# Mutating a minibinder against a tail fiber assembly protein

The target is a tail fiber assembly protein from Enterobacterales, or possibly one domain of it.

Target sequence: DKWDGEKWVTDTEAQHGTAVEAAEAQRQSLIDAAMASISLIQLKLQAGRKPTQAETTRLNAVLDYIDAVTATDTSTAPDVIWPELPEA

The binder is a 70-residue minibinder that meets the target with two helices.

Starting sequence: NNHPSPAERRRNAVADQKAGLLLRLGQAAKQIGNEALLRQLFRRFERLARRGPLPAAARRRLRAFRRLMQ

Computed backbone of the complex, before any changes:
């Protein structure tokens, strides 16, 4: 809010800026969590082990999720609709 | 104007994270001979590059990934 000389009014420009920054931080948090959710699969692959079909399906689902989160428009904050990370 | 905004810095960090992950997965897929996975990962990397200019580190990783595809 800001003071216009008579009463407190909503500072729409500042509110939107704050909302966009929060949405960008949420994007980063979601991507971090998604990457962490497949870290064991990554380690197994790096050790030269073939992924199971379940692991491949999970990896693809998480990579699709990361792509969708990356592509989500945060300029509409605070009305951002985030994709949901699929369950294993 | 050589100063990236906070939002631009966050976008670059995301791109660097994704590029690093994709390259590590691609190297592993190449090592075990999983060509389908390698090709899928490459398509994802190319998609990342199409969204906008990549940071220098991410560009280097894309070049490294392209070498895996050869």
């Amino acid at each position: 809010d800001k003071w216009d000389g008579e009463k407190w009014v909503t500072d729409t420009e500042a509110q939107h800026g704050t909302a966009v920054e929060a949405a960008e931080a949420q994007r980063q948090s979601l991507i971090d969590a998604a990457m962490a959710s497949i870290s064991l699969i990554q380690l197994k692959l790096q050790a030269g082990r073939k992924p199971t079909q379940a692991e491949t399906t999970r990896l693809n689902a998480v990579l699709d999720y990361i792509d969708a989160v990356t592509a989500t428009d945060t300029s509409t904050a605070p009305d951002v609709i985030w994709p949901e990370l699929p369950e294993a | 104007n050589n100063h990236p905004s906070p939002a631009e810095r966050r976008r670059n960090a995301v791109a660097d994270q994704k590029a690093g992950l994709l390259l590590r997965l691609g190297q592993a897929a190449k090592q075990i001979g999983n060509e389908a996975l390698l090709r899928q990962l490459f398509r994802r990397f190319e998609r990342l590059a199409r969204r906008g200019p990549l940071p220098a580190a991410a560009r280097r990783r894309l070049r490294a990934f392209r070498r895996l595809m050869q």

The target's site is mostly helical. Its hydrophobic center includes I31, M35, I38, L63 and I66, and is bordered by acidic patches at E21/E24 and D64/D67.

All structures and outcomes here are computed predictions, untested by experiment. Each mutant is built from and compared with the incumbent, the best design so far, and mutations are always in the binder.

## R24->Y

R24, on binder helix 1, only grazes target Q42 and Q46. What does tyrosine do here?

Result: Computed binding goes down sharply, and the mutant has no reliable pose. The faint original contacts do not explain this.

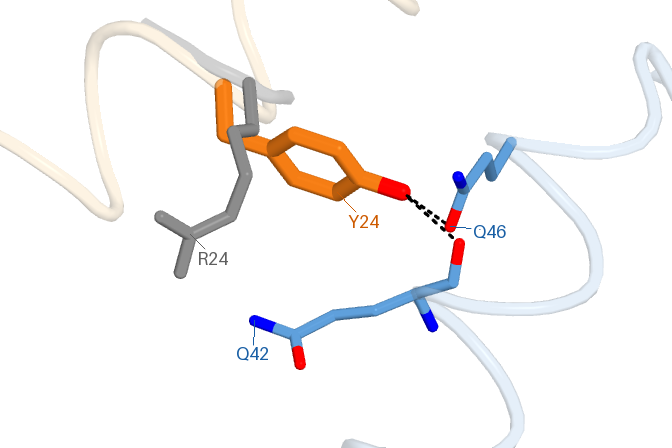
R24->Y near target Q42 and Q46, with the old side chain gray, the new one orange and target residues blue. In every panel, a dashed line is a polar contact in that particular model; the text counts only contacts that most of the models share.

## L21->Q

L21, on helix 1, rests against target M35. How does glutamine compare?

Result: The mutation is predicted to be highly damaging. No convincing complex forms in the model, probably because a polar amide suits the hydrophobic center poorly.

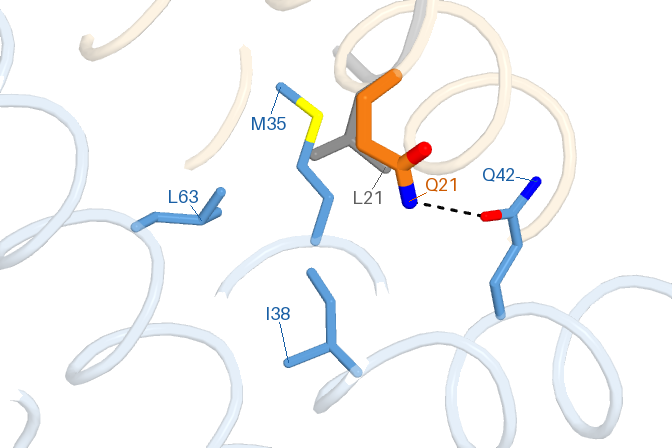
L21->Q with target M35, I38, Q42 and L63.

## R24->G

What if R24, with its light touch on target Q42 and Q46, loses its side chain?

Result: The change is predicted to be neutral, and the incumbent stays. G24 skims the same residues. Arginine seems dispensable, so tyrosine's penalty may come from its bulky ring.

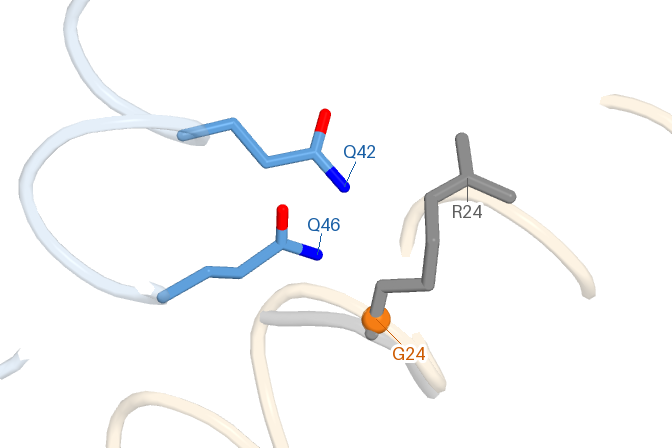
R24->G with target Q42 and Q46.

## Q40->N

Q40, on binder helix 2, hydrogen-bonds to target N60. What follows from shortening it?

Result: The mutation is computed to be favorable and is carried forward. N40 only brushes target N60, while binder R44 gains a hydrogen bond to that residue. The shorter amide may leave the arginine more room.

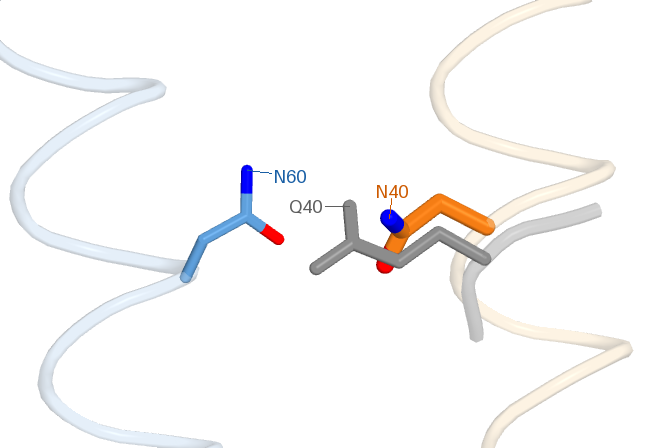
Q40->N beside target N60.

## R51->Q

R51, on helix 2, has no persistent contact with the target. Does swapping it for uncharged glutamine matter?

Result: Computed binding goes up, and this mutant becomes the incumbent. Q51 also lacks a steady partner, so the contacts offer no explanation.

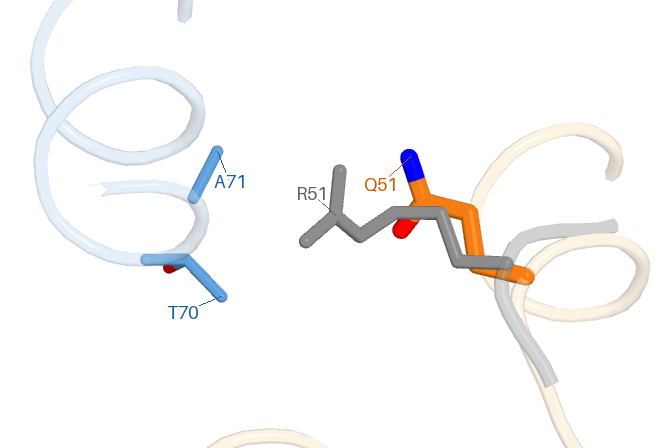
R51->Q near target T70 and A71.

## R10->M

R10, on helix 1, lies against target E24 and forms a salt bridge with it. How does methionine fare?

Result: It is predicted to be deleterious. M10 still touches target E24, but the salt bridge is gone, and binder L25 loses contact with target L59. The charge pair probably matters in this incumbent.

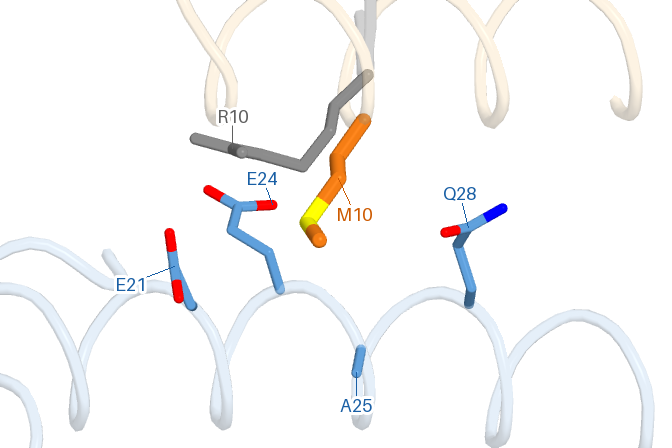
R10->M with target E21, E24, A25 and Q28.

## N40->L

In the incumbent's model, binder N40 now hydrogen-bonds to target N60. What does leucine, similar in size but nonpolar, do?

Result: It is predicted to destabilize the complex severely, leaving no dependable pose. Both amides allow a modelled complex, which suggests that this spot needs a polar group.

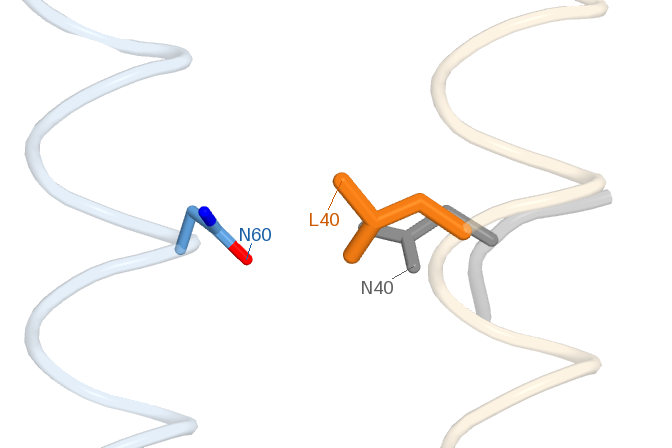
N40->L beside target N60.

## R44->G

R44, on helix 2, forms salt bridges with target D64 and D67, leans on target L63 and hydrogen-bonds to the backbone of target N60. What happens with glycine?

Result: Computed binding goes down steeply, and the binder cannot be placed with confidence. Glycine removes charge and packing together and may also loosen the helix, so the cause is ambiguous.

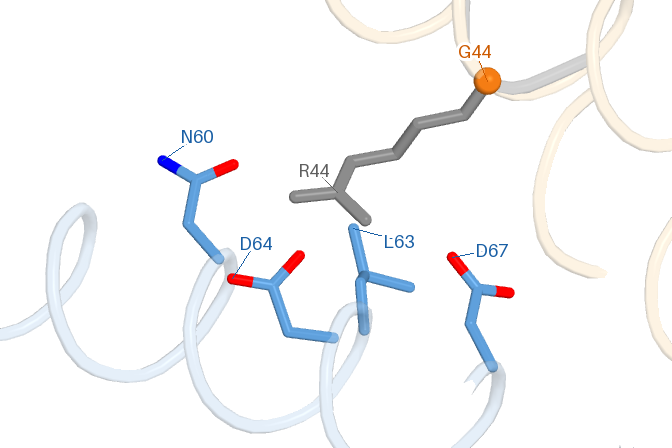
R44->G, laid onto the earlier design's pose, with target N60, L63, D64 and D67.

## R10->Q and L21->R

Binder R10 pairs with target E24, while binder L21 sits against target M35 and I38. What comes of removing one charge and adding another?

Result: The pair is computed to be very unfavorable, with no trustworthy pose. A charge in the hydrophobic center is a plausible cause, echoing L21->Q, but losing R10 could contribute.

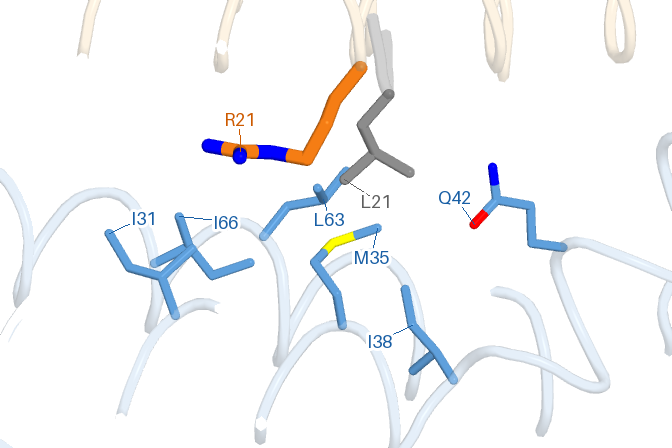
L21->R among target I31, M35, I38, L63 and I66.

## K18->V and L22->F

On helix 1, K18 touches target I66, forms a salt bridge with target D67 and hydrogen-bonds to target T70. Its neighbor L22 makes no lasting contact. How do valine and phenylalanine compare?

Result: Together they are predicted to stabilize the complex greatly, and both enter the incumbent. V18 nestles against target I31, I66 and T70, and F22 reaches target L63. Binder A7, R10 and R11 gain contacts with target E21, A25 and E24, respectively. Fuller coverage of the hydrophobic center seems to outweigh the loss of lysine's polar bonds and of contacts at target L59 and N60, though neither mutation can be credited alone.

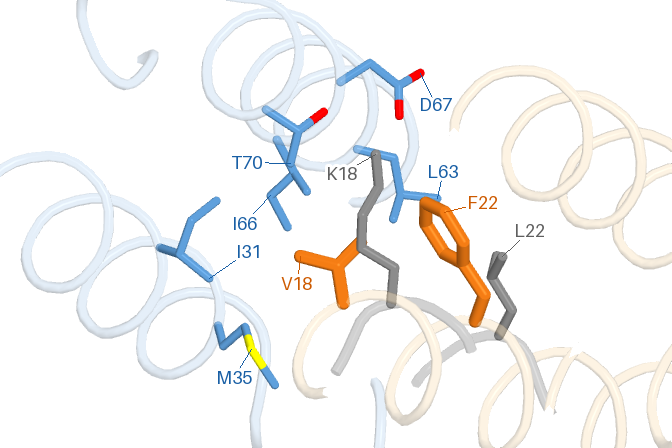
K18->V and L22->F with target I31, L63, I66, D67 and T70.

## V14->Y and V18->Q

On helix 1, V14 contacts target R27, Q28 and I31, and V18 contacts target I31, I66 and T70. What do larger, more polar side chains bring?

Result: The combination is predicted to be strongly deleterious. Y14 keeps valine's partners and adds hydrogen bonds to target E24. Q18 hydrogen-bonds to target T70 but loses target I31, and binder F22 comes off target L63. The new bonds apparently cannot repay the lost hydrophobic packing, although either mutation could be responsible.

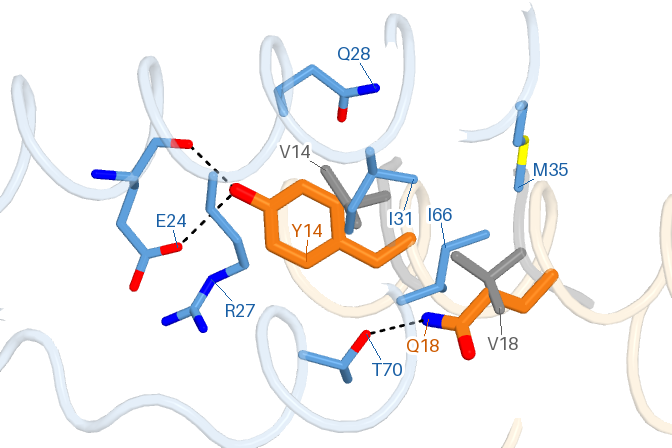
V14->Y and V18->Q with target E24, R27, Q28, I31, I66 and T70.

## R44->I

Binder R44 now lies across target L63 and D67, hydrogen-bonds to the former's backbone and keeps its salt bridges to target D64 and D67. What does isoleucine change?

Result: It is predicted to be tolerated, and the incumbent keeps R44. I44 retains the packing without the polar bonds, amid small shifts elsewhere. Bulk or helix stability may therefore matter more than charge, although glycine was tried in an earlier incumbent.

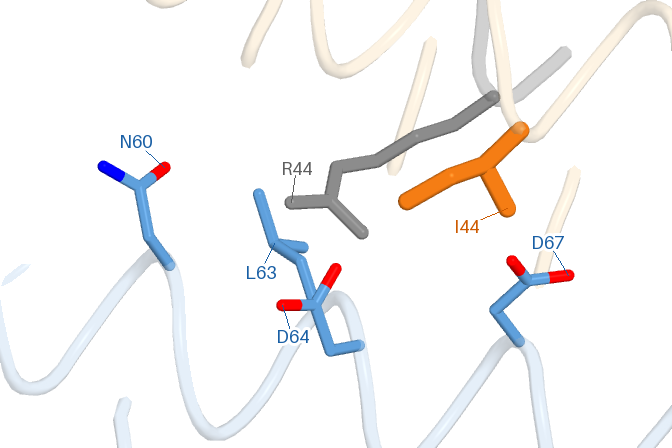
R44->I with target N60, L63, D64 and D67.

## Q51->R

Binder Q51 now touches target A71 and hydrogen-bonds to the backbone of target T70. What if arginine returns?

Result: Computed binding is about level, so Q51 stays. R51 keeps the contact with target A71 but not the hydrogen bond. Glutamine's earlier advantage seems to depend on the rest of the design.

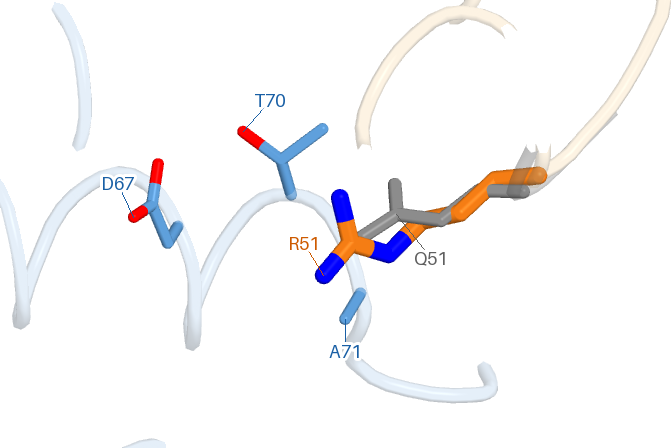
Q51->R with target D67, T70 and A71.

## V18->I and L21->I

Binder V18 meets target I31, I66 and T70, and binder L21 meets target M35. How do two conservative swaps fare?

Result: They are computed to be unfavorable. Both isoleucines keep those partners, but binder V14 loses target I31, and binder Q17 loses its hydrogen bond to target Q28. A change of shape at either position may nudge helix 1 out of its fit.

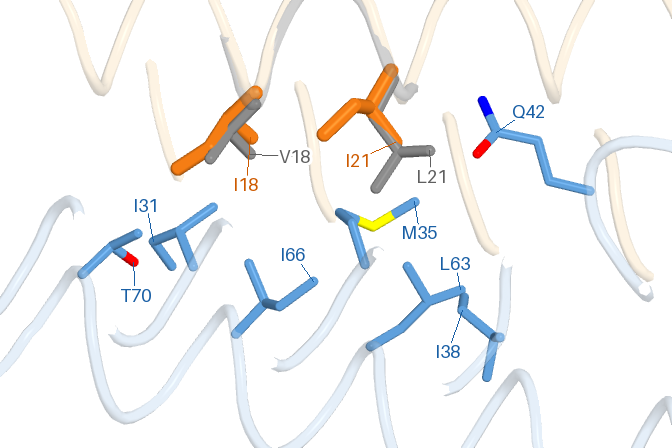
V18->I and L21->I with target I31, M35, I66 and T70.

## R10->M in the current incumbent

Binder R10 now rests on target E24 and A25 without a salt bridge. What does methionine do in this setting?

Result: It is predicted to be neutral and is not kept. M10 touches target E24. Binder R11 supplies the salt bridge to that residue in this incumbent, which may explain why the earlier penalty disappears.

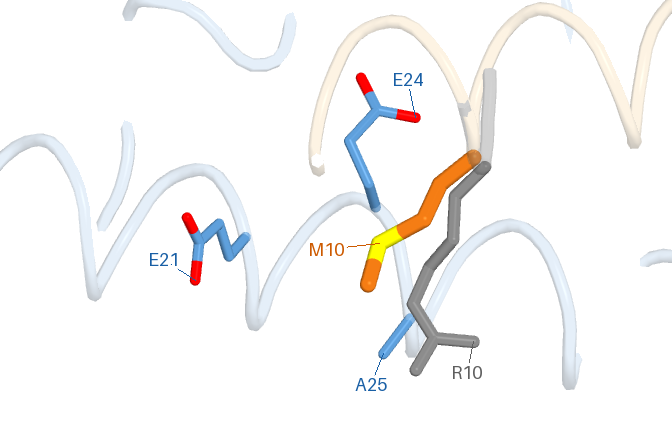
R10->M with target E21, E24 and A25.

## Q31->H

Q31, on helix 1, makes only glancing contact with target Q46. Does histidine make a difference?

Result: Computed binding is essentially unchanged, and the incumbent stands. H31 just reaches G48 in a target loop, suggesting a peripheral position.

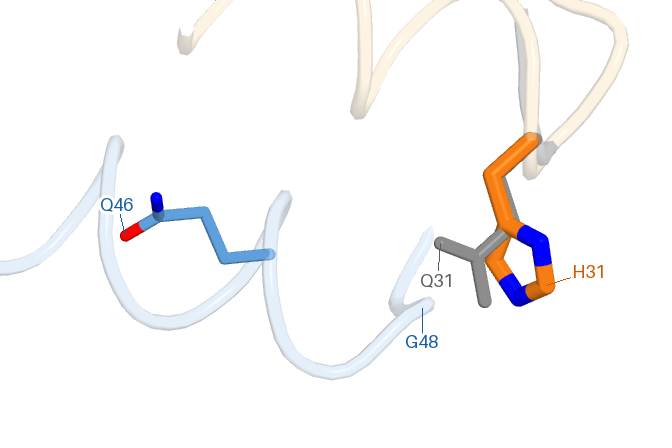
Q31->H near target Q46 and G48.

## V14->A and R47->M

Binder V14 sits against target R27, Q28 and I31, while R47, on helix 2, forms a salt bridge with target D67. What if the first shrinks and the second loses its charge?

Result: The pair is predicted to be tolerated but does not replace the incumbent. A14 scarcely reaches valine's partners, and M47 lies against target D67. Neither original side chain appears essential, though a new salt bridge from binder R10 to target E21 may compensate.

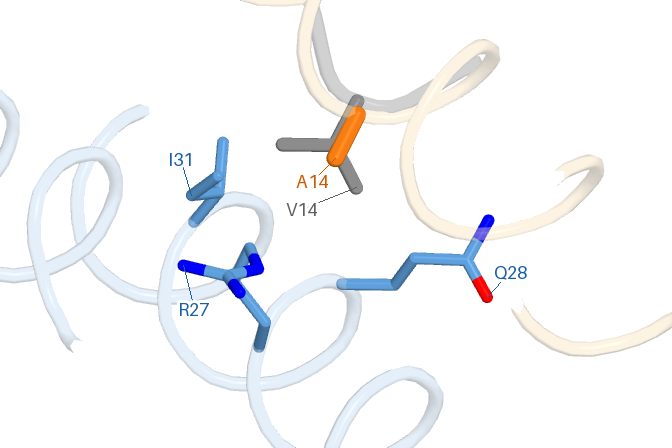
V14->A with target R27, Q28 and I31.

## R10->K

Binder R10 contacts target E24 and A25. How does lysine, with the same charge, compare?

Result: The swap is predicted to be neutral, and R10 stays. K10 keeps those contacts and adds packing and a salt bridge with target E21. Such a pairing may be worth little where water competes for the charges.

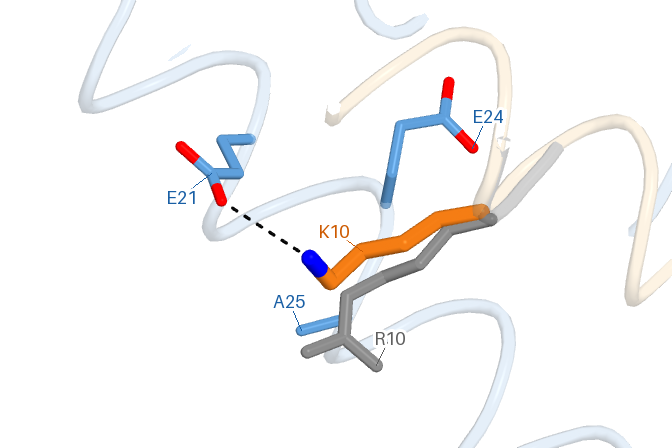
R10->K with target E21, E24 and A25.

## The best design and what the target wants

The best design carries K18->V, L22->F, Q40->N and R51->Q. Its computed binding is far above that of the start, and its interface is modelled with confidence.

Final sequence: NNHPSPAERRRNAVADQVAGLFLRLGQAAKQIGNEALLRNLFRRFERLARQGPLPAAARRRLRAFRRLMQ

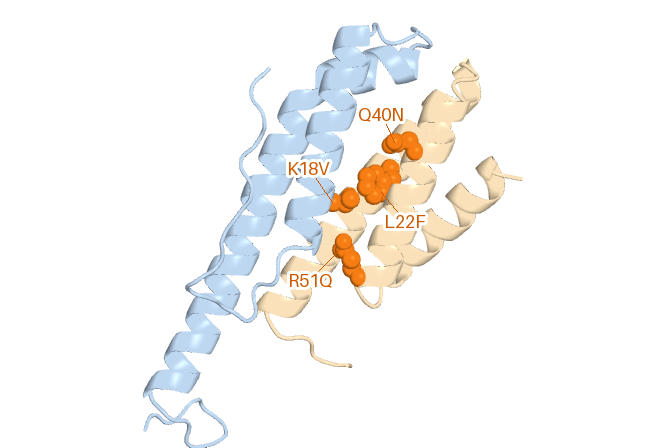
The whole final complex, with the target pale blue, the binder pale orange and side chains that differ from the start as orange spheres.

The predictions favor a hydrophobic face on binder helix 1, with V18, L21 and F22 covering target I31, M35, L63 and I66. Beside them, binder Q17 hydrogen-bonds to target Q28 and D32, though it is never varied. On helix 2, they favor a small polar amide at position 40, near target N60, and a substantial side chain at 44, either arginine or isoleucine, over target L63 and D67.

With that center in place, binder positions 10, 31, 47 and 51 accept the substitutions tried, and 14 accepts alanine. The predictions argue against tyrosine at 24, leucine at 40, glycine at 44 and polar residues at 21. Paired mutations also caution against tyrosine at 14 with glutamine at 18, and against isoleucine at both 18 and 21, so the center appears to need the appropriate shape as well as hydrophobicity.